Scientist: The target is a VOC domain-containing protein, or possibly one domain of it, and the site is a stretch of beta strand with its neighbouring loops. The binder is an 83-residue minibinder.

Target sequence: MILSLNWITLRVRDLEASLNFYHGILGLPIERRFESRGKQIVMLGTAEQPKVELIQANDQAVKPECGVSIGFEVKSLDEAIEYLKSRGIPVLRGPVTPNPQLRFFYILDPDGFEVQLAEHS

Starting binder: GKFEQNGYDVDVDADRFRDDGDIFVKFIVFVRNIKDPSDTDKVTMTKRAPKDYTDDGKLYPFAIPYRDKDDDYPDLSVSVRFR

Predicted structure:
Amino acid sequence: MILSLNWITLRVRDLEASLNFYHGILGLPIERRFESRGKQIVMLGTAEQPKVELIQANDQAVKPECGVSIGFEVKSLDEAIEYLKSRGIPVLRGPVTPNPQLRFFYILDPDGFEVQLAEHS
Amino acid sequence: GKFEQNGYDVDVDADRFRDDGDIFVKFIVFVRNIKDPSDTDKVTMTKRAPKDYTDDGKLYPFAIPYRDKDDDYPDLSVSVRFR
Repeated sequence: MILSLNWITLRVRDLEASLNFYHGILGLPIERRFESRGKQIVMLGTAEQPKVELIQANDQAVKPECGVSIGFEVKSLDEAIEYLKSRGIPVLRGPVTPNPQLRFFYILDPDGFEVQLAEHS
Repeated sequence: GKFEQNGYDVDVDADRFRDDGDIFVKFIVFVRNIKDPSDTDKVTMTKRAPKDYTDDGKLYPFAIPYRDKDDDYPDLSVSVRFR
């Protein structure tokens, strides 16, 4: 059996802040937005790619854990760093160059979840 | 439109709109449990239209996740067309 990654779910403190980060700043398209019985869920991403699911955490503490990050590909790491800095998002760690074909750095989302931005060449 | 599905009376309104050059469909759905009429909800969903969407009167099927009071997700099947 070969499985495909469908989505990663983030429980977030403020859905609009997370939408501004993942959709507004990082550019993930909104696939679906859903509300029923006080539950709010947004699915972000393009067709046939794994999605980021955002769920408003109405009454539960959000606890981002060490050791997990969400990785996205960028066309230019240097441009991404400058763009994110202009939006008030500083580099958390890096840039790191583990080999000549890969560079990446990390940022934090509004709840403290780690996001990795990587460039392959 | 109004119909019965999965033990619920369903009243669906759908409209399409363009956002950043992409077409979306917004659903406003009122549901009422036939066996428990006090169990009602207003469901909203906005979903990106399929790539082959056109305003030519073709029917486009959608599945609307509905979360009932028992936290189950029985899908509501809806087909829409726009001209």

How do they meet?

Colleague: The structures and outcomes here are all computed predictions about the interface, not measurements. The binder's fourth strand pairs with a target strand, with backbone hydrogen bonds from binder T44, T46 and R48 to target E35, R33 and E31. Binder V43 and P65 rest against target F34, and binder M45 against target R32. Salt bridges join binder D39 and D41 to target R37, and binder K47 to target E31.

Scientist: Each round mutates the running best, beginning with this design. What does K47Y do?

Colleague: Predicted binding is weaker. Tyrosine lacks the positive charge that pairs lysine with target E31, which may be the reason, though the variant cannot be placed reliably on the target. The starting design remains the running best.

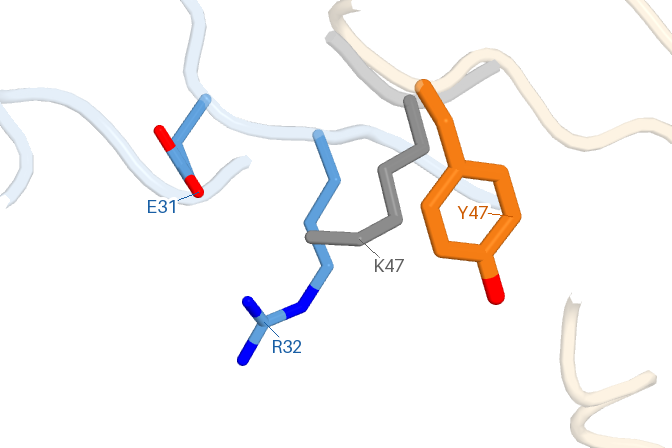
K47Y beside target E31 and R32, with the old side chain gray, the new one orange and target residues blue. In every panel, a dashed line is a polar contact in that particular model; some don't hold up in repeat predictions, and the text doesn't count them.

Scientist: What about R67F with P74E?

Colleague: That variant is predicted to bind more tightly and becomes the running best. Binder R67 holds a positive charge near target K39, also positive. Phenylalanine keeps the backbone hydrogen bond to target R37 and lies against target F34 and K39, while elsewhere binder K51 gains a salt bridge to target E48. Trading repulsion for nonpolar contact is a plausible explanation, since position 74 has no consistent contact before or after, but neither mutation is tested alone.

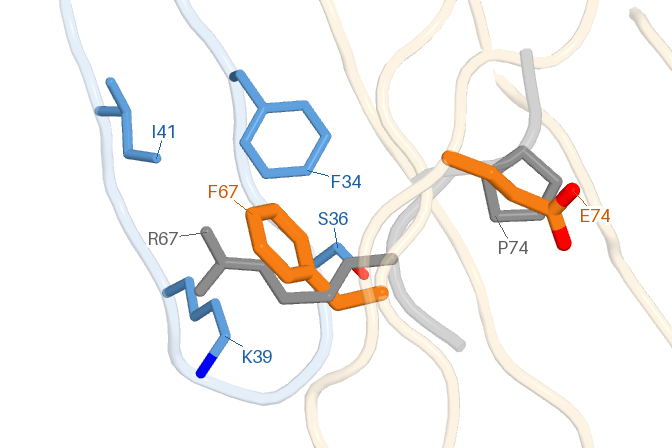
R67F and P74E, with target F34, S36, K39 and I41.

Scientist: With those two carried forward, how does P65I fare?

Colleague: It is expected to hurt badly, so proline stays. Binder P65 sits against target F34, and with isoleucine no dependable bound arrangement emerges. Being nonpolar is apparently not enough here; proline's compact shape or its restraint on the backbone may matter.

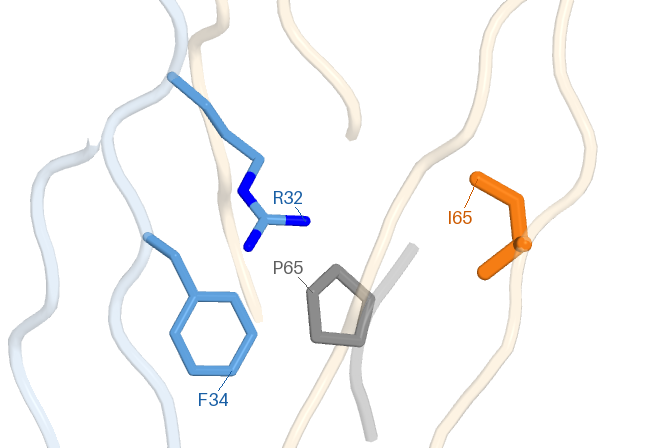
P65I laid onto the earlier design's pose, near target R32 and F34.

Scientist: And M45V together with D71S?

Colleague: Predicted binding is far weaker, and the binder's placement is uncertain. In the running best, M45 reaches target R32, and D71, on the sixth strand, forms a salt bridge with target K39. Valine is shorter and serine uncharged, so either could cost a useful contact.

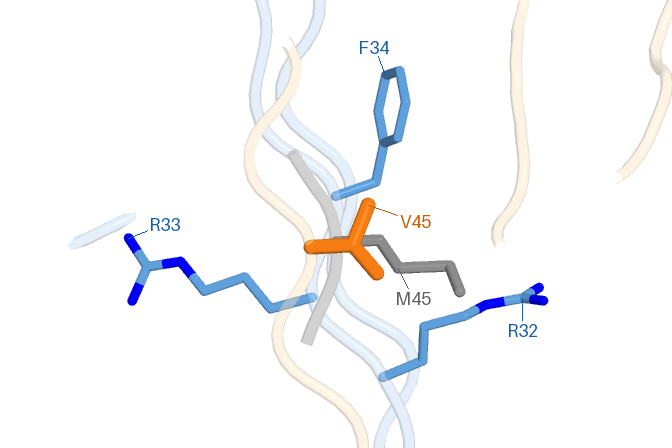
M45V, with target R32, R33 and F34.

Scientist: What happens with Y66N and D71A?

Colleague: The pair is predicted to be very damaging. Binder Y66 hydrogen-bonds to target R37, which the shorter asparagine may not reach, and alanine cannot pair with target K39 as D71 does. Without a trustworthy model of the new complex, both explanations remain inferences.

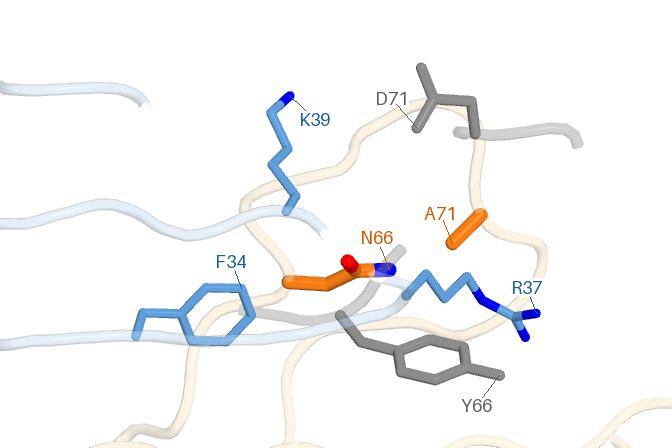
Y66N and D71A, with target F34, R37 and K39.

Scientist: How about V43N with T44M?

Colleague: This variant is predicted to bind much more weakly, with no clear bound position. Binder V43 lies against target F34 and S36, where a polar amide may fit poorly. Binder T44 bonds to target E35 through its backbone, which methionine could also do, but losing two adjacent beta-branched residues might loosen the pairing strand.

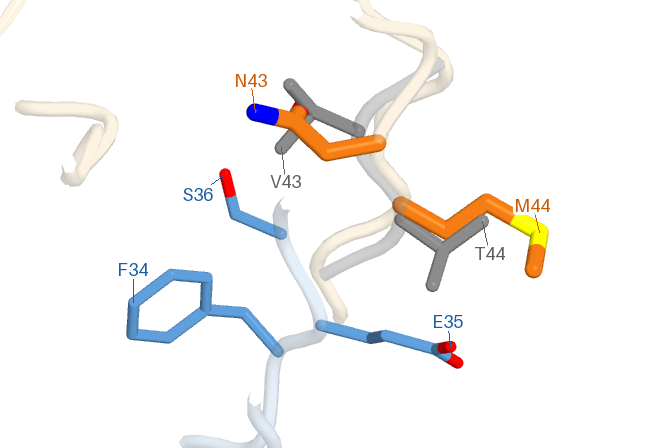
V43N and T44M, with target F34, E35 and S36.

Scientist: What comes of D39R plus R48K?

Colleague: They are expected to hurt severely. D39R turns a loop residue that attracts target R37 into one that should repel it. Binder R48 hydrogen-bonds to the backbone of target I30 and leans on target E31, and lysine may not reproduce that geometry. The new contacts cannot be modelled with confidence, and the two effects cannot be separated.

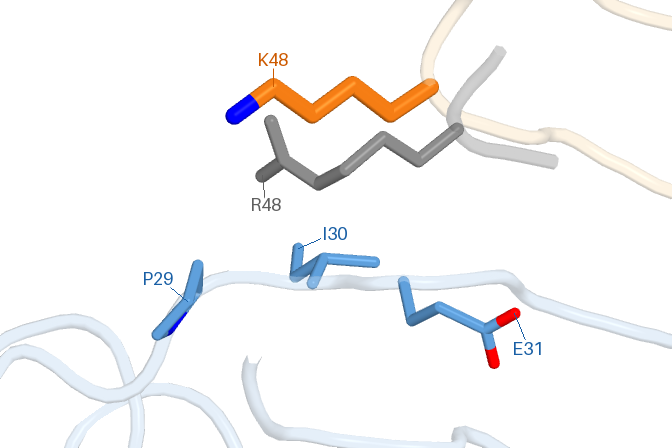
R48K, with target P29, I30 and E31.

Scientist: And D68G alone?

Colleague: It is predicted to be tolerated, with binding about the same. Aspartate and glycine both only graze target R37, so the aspartate side chain seems to add little. The running best keeps D68.

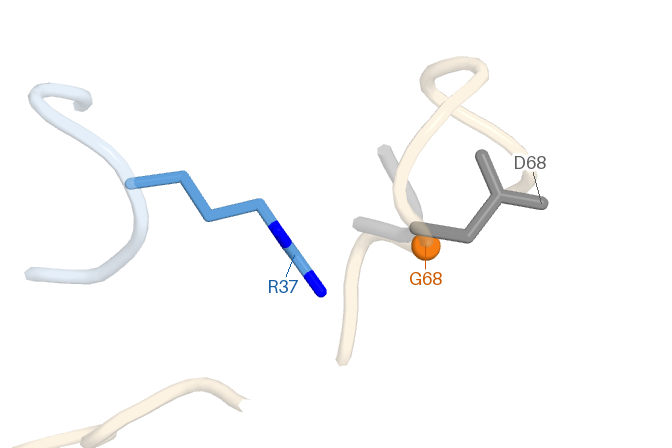
D68G beside target R37.

Scientist: What does K69E do?

Colleague: Predicted binding is essentially unchanged, and K69 stays. This binder loop position hardly meets target R37 with either charge. The salt bridge from binder K51 to target E48 disappears without evident cost, suggesting that it is dispensable.

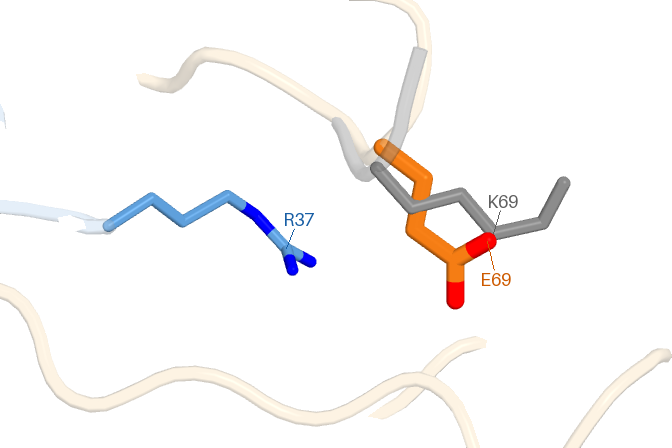
K69E beside target R37.

Scientist: How does the round with P65V and F67S go?

Colleague: The combination is predicted to be harmful. Valine still touches target F34. Serine hydrogen-bonds to target K39, and through its backbone to target S36 and R37, but gives up the ring's contact with F34. Although binder Y73 now reaches F34, target R37 loses its salt bridge with binder D41 and its hydrogen bond with binder Y66. The gains apparently fail to cover the losses, and either mutation could be responsible.

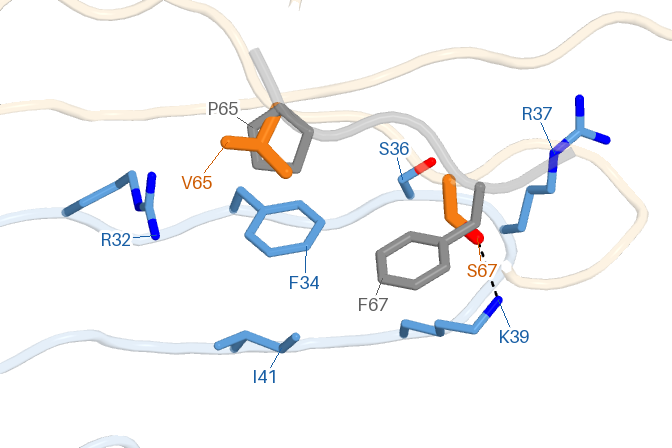
P65V and F67S, with target F34, S36, R37 and K39 among the residues drawn.

Scientist: What about K47G?

Colleague: It is predicted to bind more weakly. Binder K47 pairs with target E31 and lays its chain along target R32, whereas glycine scarcely reaches either. With tyrosine also faring worse, this suggests that the position suits a long, positively charged side chain.

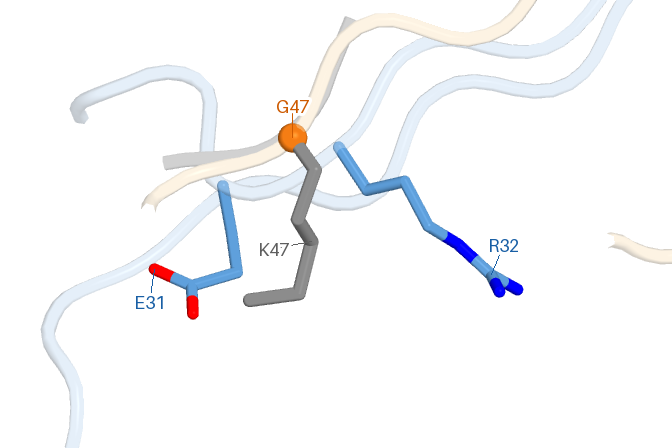
K47G, with target E31 and R32.

Scientist: And D68E?

Colleague: That is expected to hurt. Glutamate only brushes target R37, just as aspartate does. Binder D41 even gains a hydrogen bond to the backbone of R37, and binder M45 a contact with target F34, so the contacts don't explain this result.

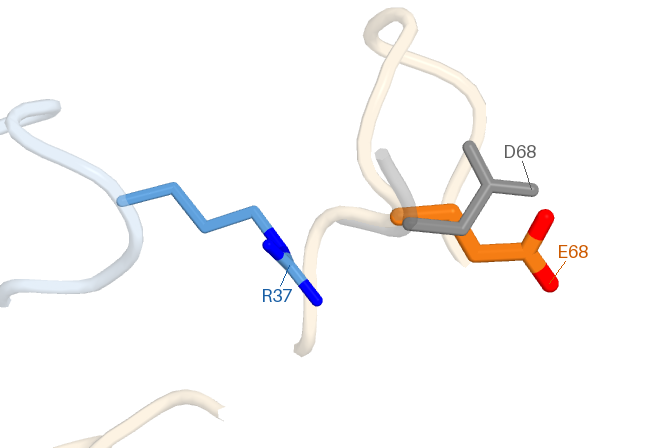
D68E beside target R37.

Scientist: What happens with V43A and K69R?

Colleague: Predicted binding is weaker. Alanine keeps valine's contact with target S36 but falls short of target F34, which binder M45 now touches. Binder D41 also loses its salt bridge to target R37. Position 69 stays at the fringe, so the smaller side chain at 43 is the likelier cause, though it is not isolated.

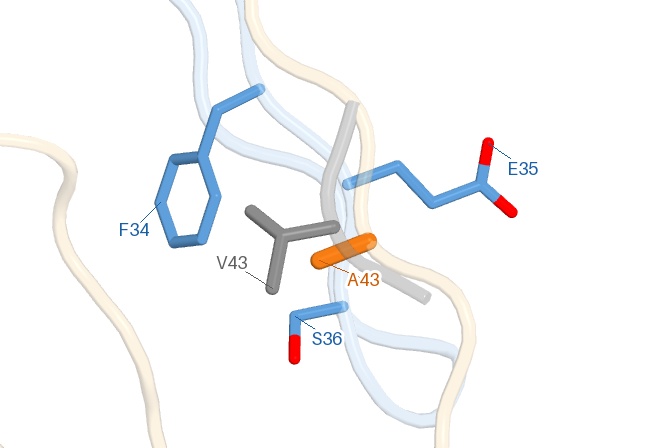
V43A, with target F34, E35 and S36.

Scientist: How does M45F fare?

Colleague: It is predicted to be advantageous, and joins R67F and P74E in the running best. Where methionine rests on target R32, phenylalanine covers both R32 and F34. A flat ring can lie against an arginine and another aromatic ring, which probably accounts for the gain. It comes despite the loss of the bridge between binder K51 and target E48.

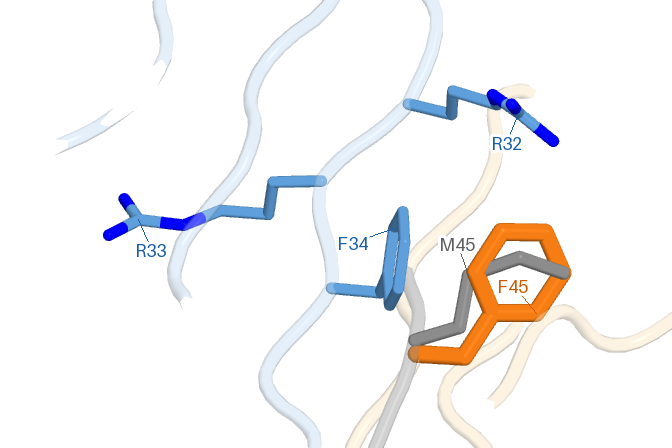
M45F, with target R32, R33 and F34.

Scientist: From that design, what do D41Q and V43N do?

Colleague: Predicted binding is much weaker, and the complex has no reliable arrangement. Binder D41 hydrogen-bonds to target S36 and lies against target R37, while binder V43 touches S36. The mutations remove a negative charge near an arginine and make a nonpolar contact polar. V43N has now appeared in two very unfavorable pairs, but not by itself.

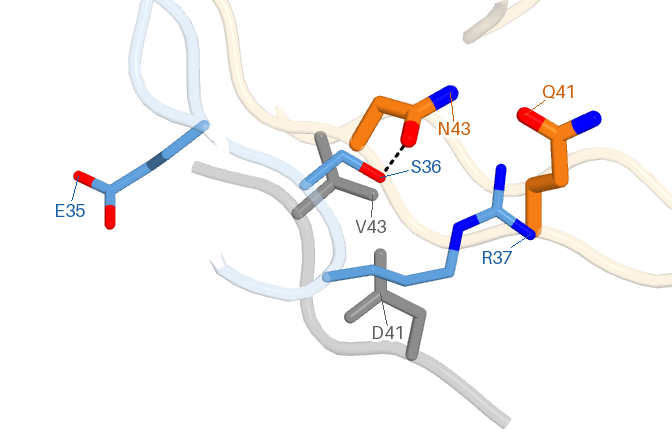
D41Q and V43N, with target E35, S36 and R37.

Scientist: And T46Q with F67N?

Colleague: Together they are predicted to be highly damaging. Glutamine preserves threonine's backbone pairing with target R33 and adds contact with that residue. Asparagine keeps the backbone bond to target R37 but loses the ring's packing against target F34 and K39. That points toward position 67, although glutamine may also support the strand less well than threonine.

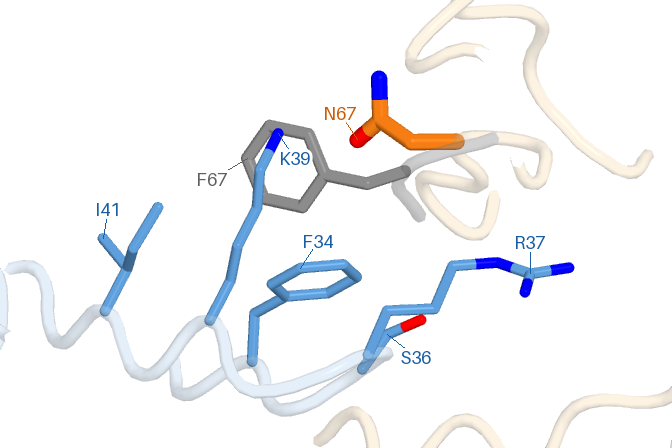
F67N, with target F34, S36, R37, K39 and I41.

Scientist: What about D39K and D68P?

Colleague: The variant is predicted to bind far more weakly, and where it would sit is unclear. Lysine reverses the charge that pairs binder D39 with target R37. Binder D68 has only a glancing contact with R37, but proline could distort the fifth strand right beside binder F67. Either or both may be responsible.

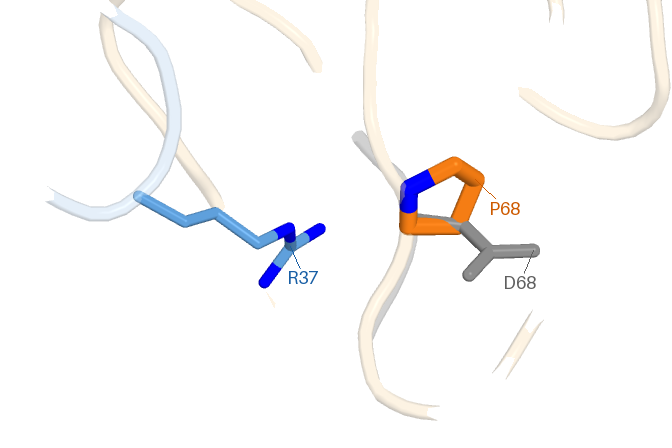
D68P laid onto the earlier design's pose, beside target R37.

Scientist: What does F45N do?

Colleague: It is expected to hurt, so F45 stays. Asparagine still touches target F34 but no longer target R32, and binder K47 loses its salt bridge to target E31. Binder F67 gains contact with target S36, yet a small polar side chain seems a poor substitute for the broad ring at 45.

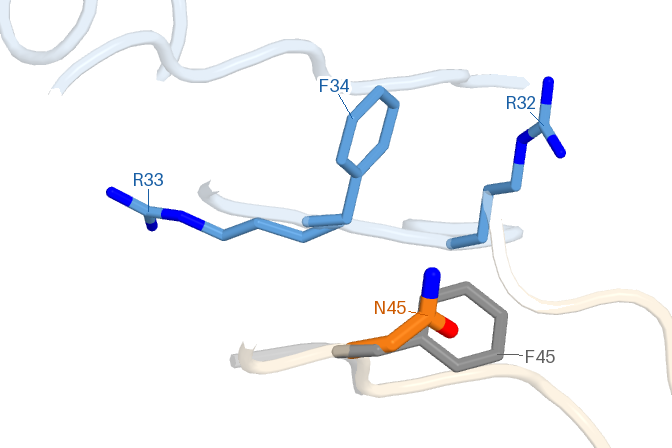
F45N, with target R32, R33 and F34.

Scientist: How about V31L with Y73Q?

Colleague: Predicted binding is stronger, and both enter the running best. Binder position 31, on the third strand, has no lasting target contact with either side chain. Binder Y73 has none either, while glutamine there just skims target R32, F34 and I41. Binder F67 also picks up contact with target S36. A subtle change in fit is possible, but these contacts do not clearly explain the gain or assign it to one mutation.

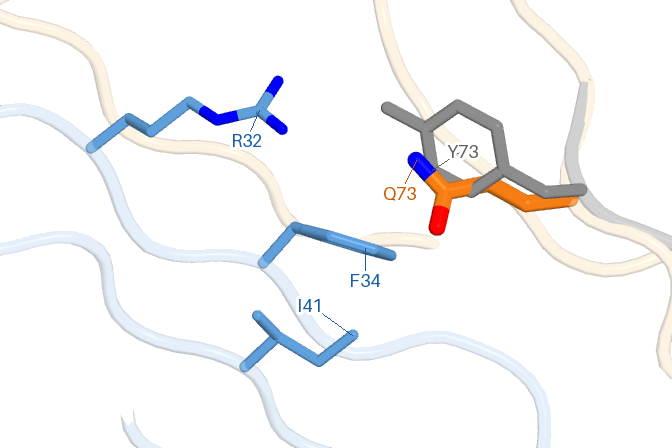
Y73Q, with target R32, F34 and I41.

Scientist: Which design ranks highest overall?

Colleague: That one, carrying V31L, M45F, R67F, Y73Q and P74E. It is predicted to bind far more tightly than the start, and its interface is modelled with confidence.

Its sequence is: GKFEQNGYDVDVDADRFRDDGDIFVKFIVFLRNIKDPSDTDKVTFTKRAPKDYTDDGKLYPFAIPYFDKDDDQEDLSVSVRFR

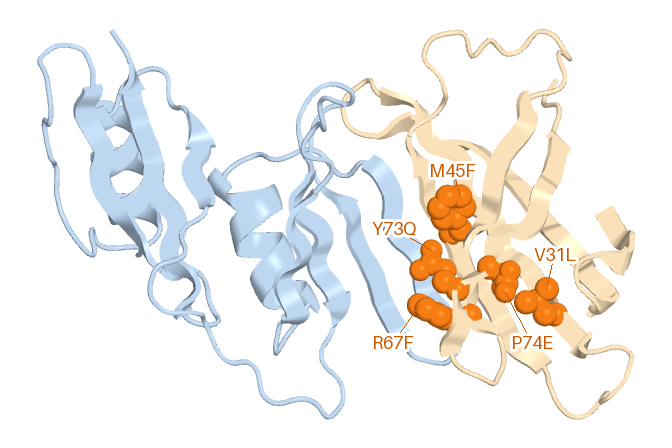
The whole final complex, with the target pale blue, the binder pale orange and side chains that differ from the start as orange spheres.

Scientist: So what does this target want from a binder?

Colleague: The predictions favor a strand that pairs with target E31, R33 and E35, here through the backbone of binder R48, T46 and T44. Alongside it, they favor nonpolar cover around target F34: phenylalanine at binder 45, which also spans target R32, phenylalanine at 67, which also reaches target K39 and I41, and proline at 65, with valine at 43 against target S36.

Around that patch, they favor complementary charges: binder K47 opposite target E31, binder D39 and D41 near target R37, and binder D71 opposite target K39. Single mutations support the choices at 45, 47 and 65; the others rest on paired mutations and are less certain.

The predictions argue against small or polar replacements in the nonpolar patch, isoleucine at 65, and positive charges at binder 39 or 67, which face positive target residues. Binder 68 and 69 offer some freedom, but even light contact is no guarantee of tolerance: at 68, glycine is predicted to be harmless and glutamate harmful.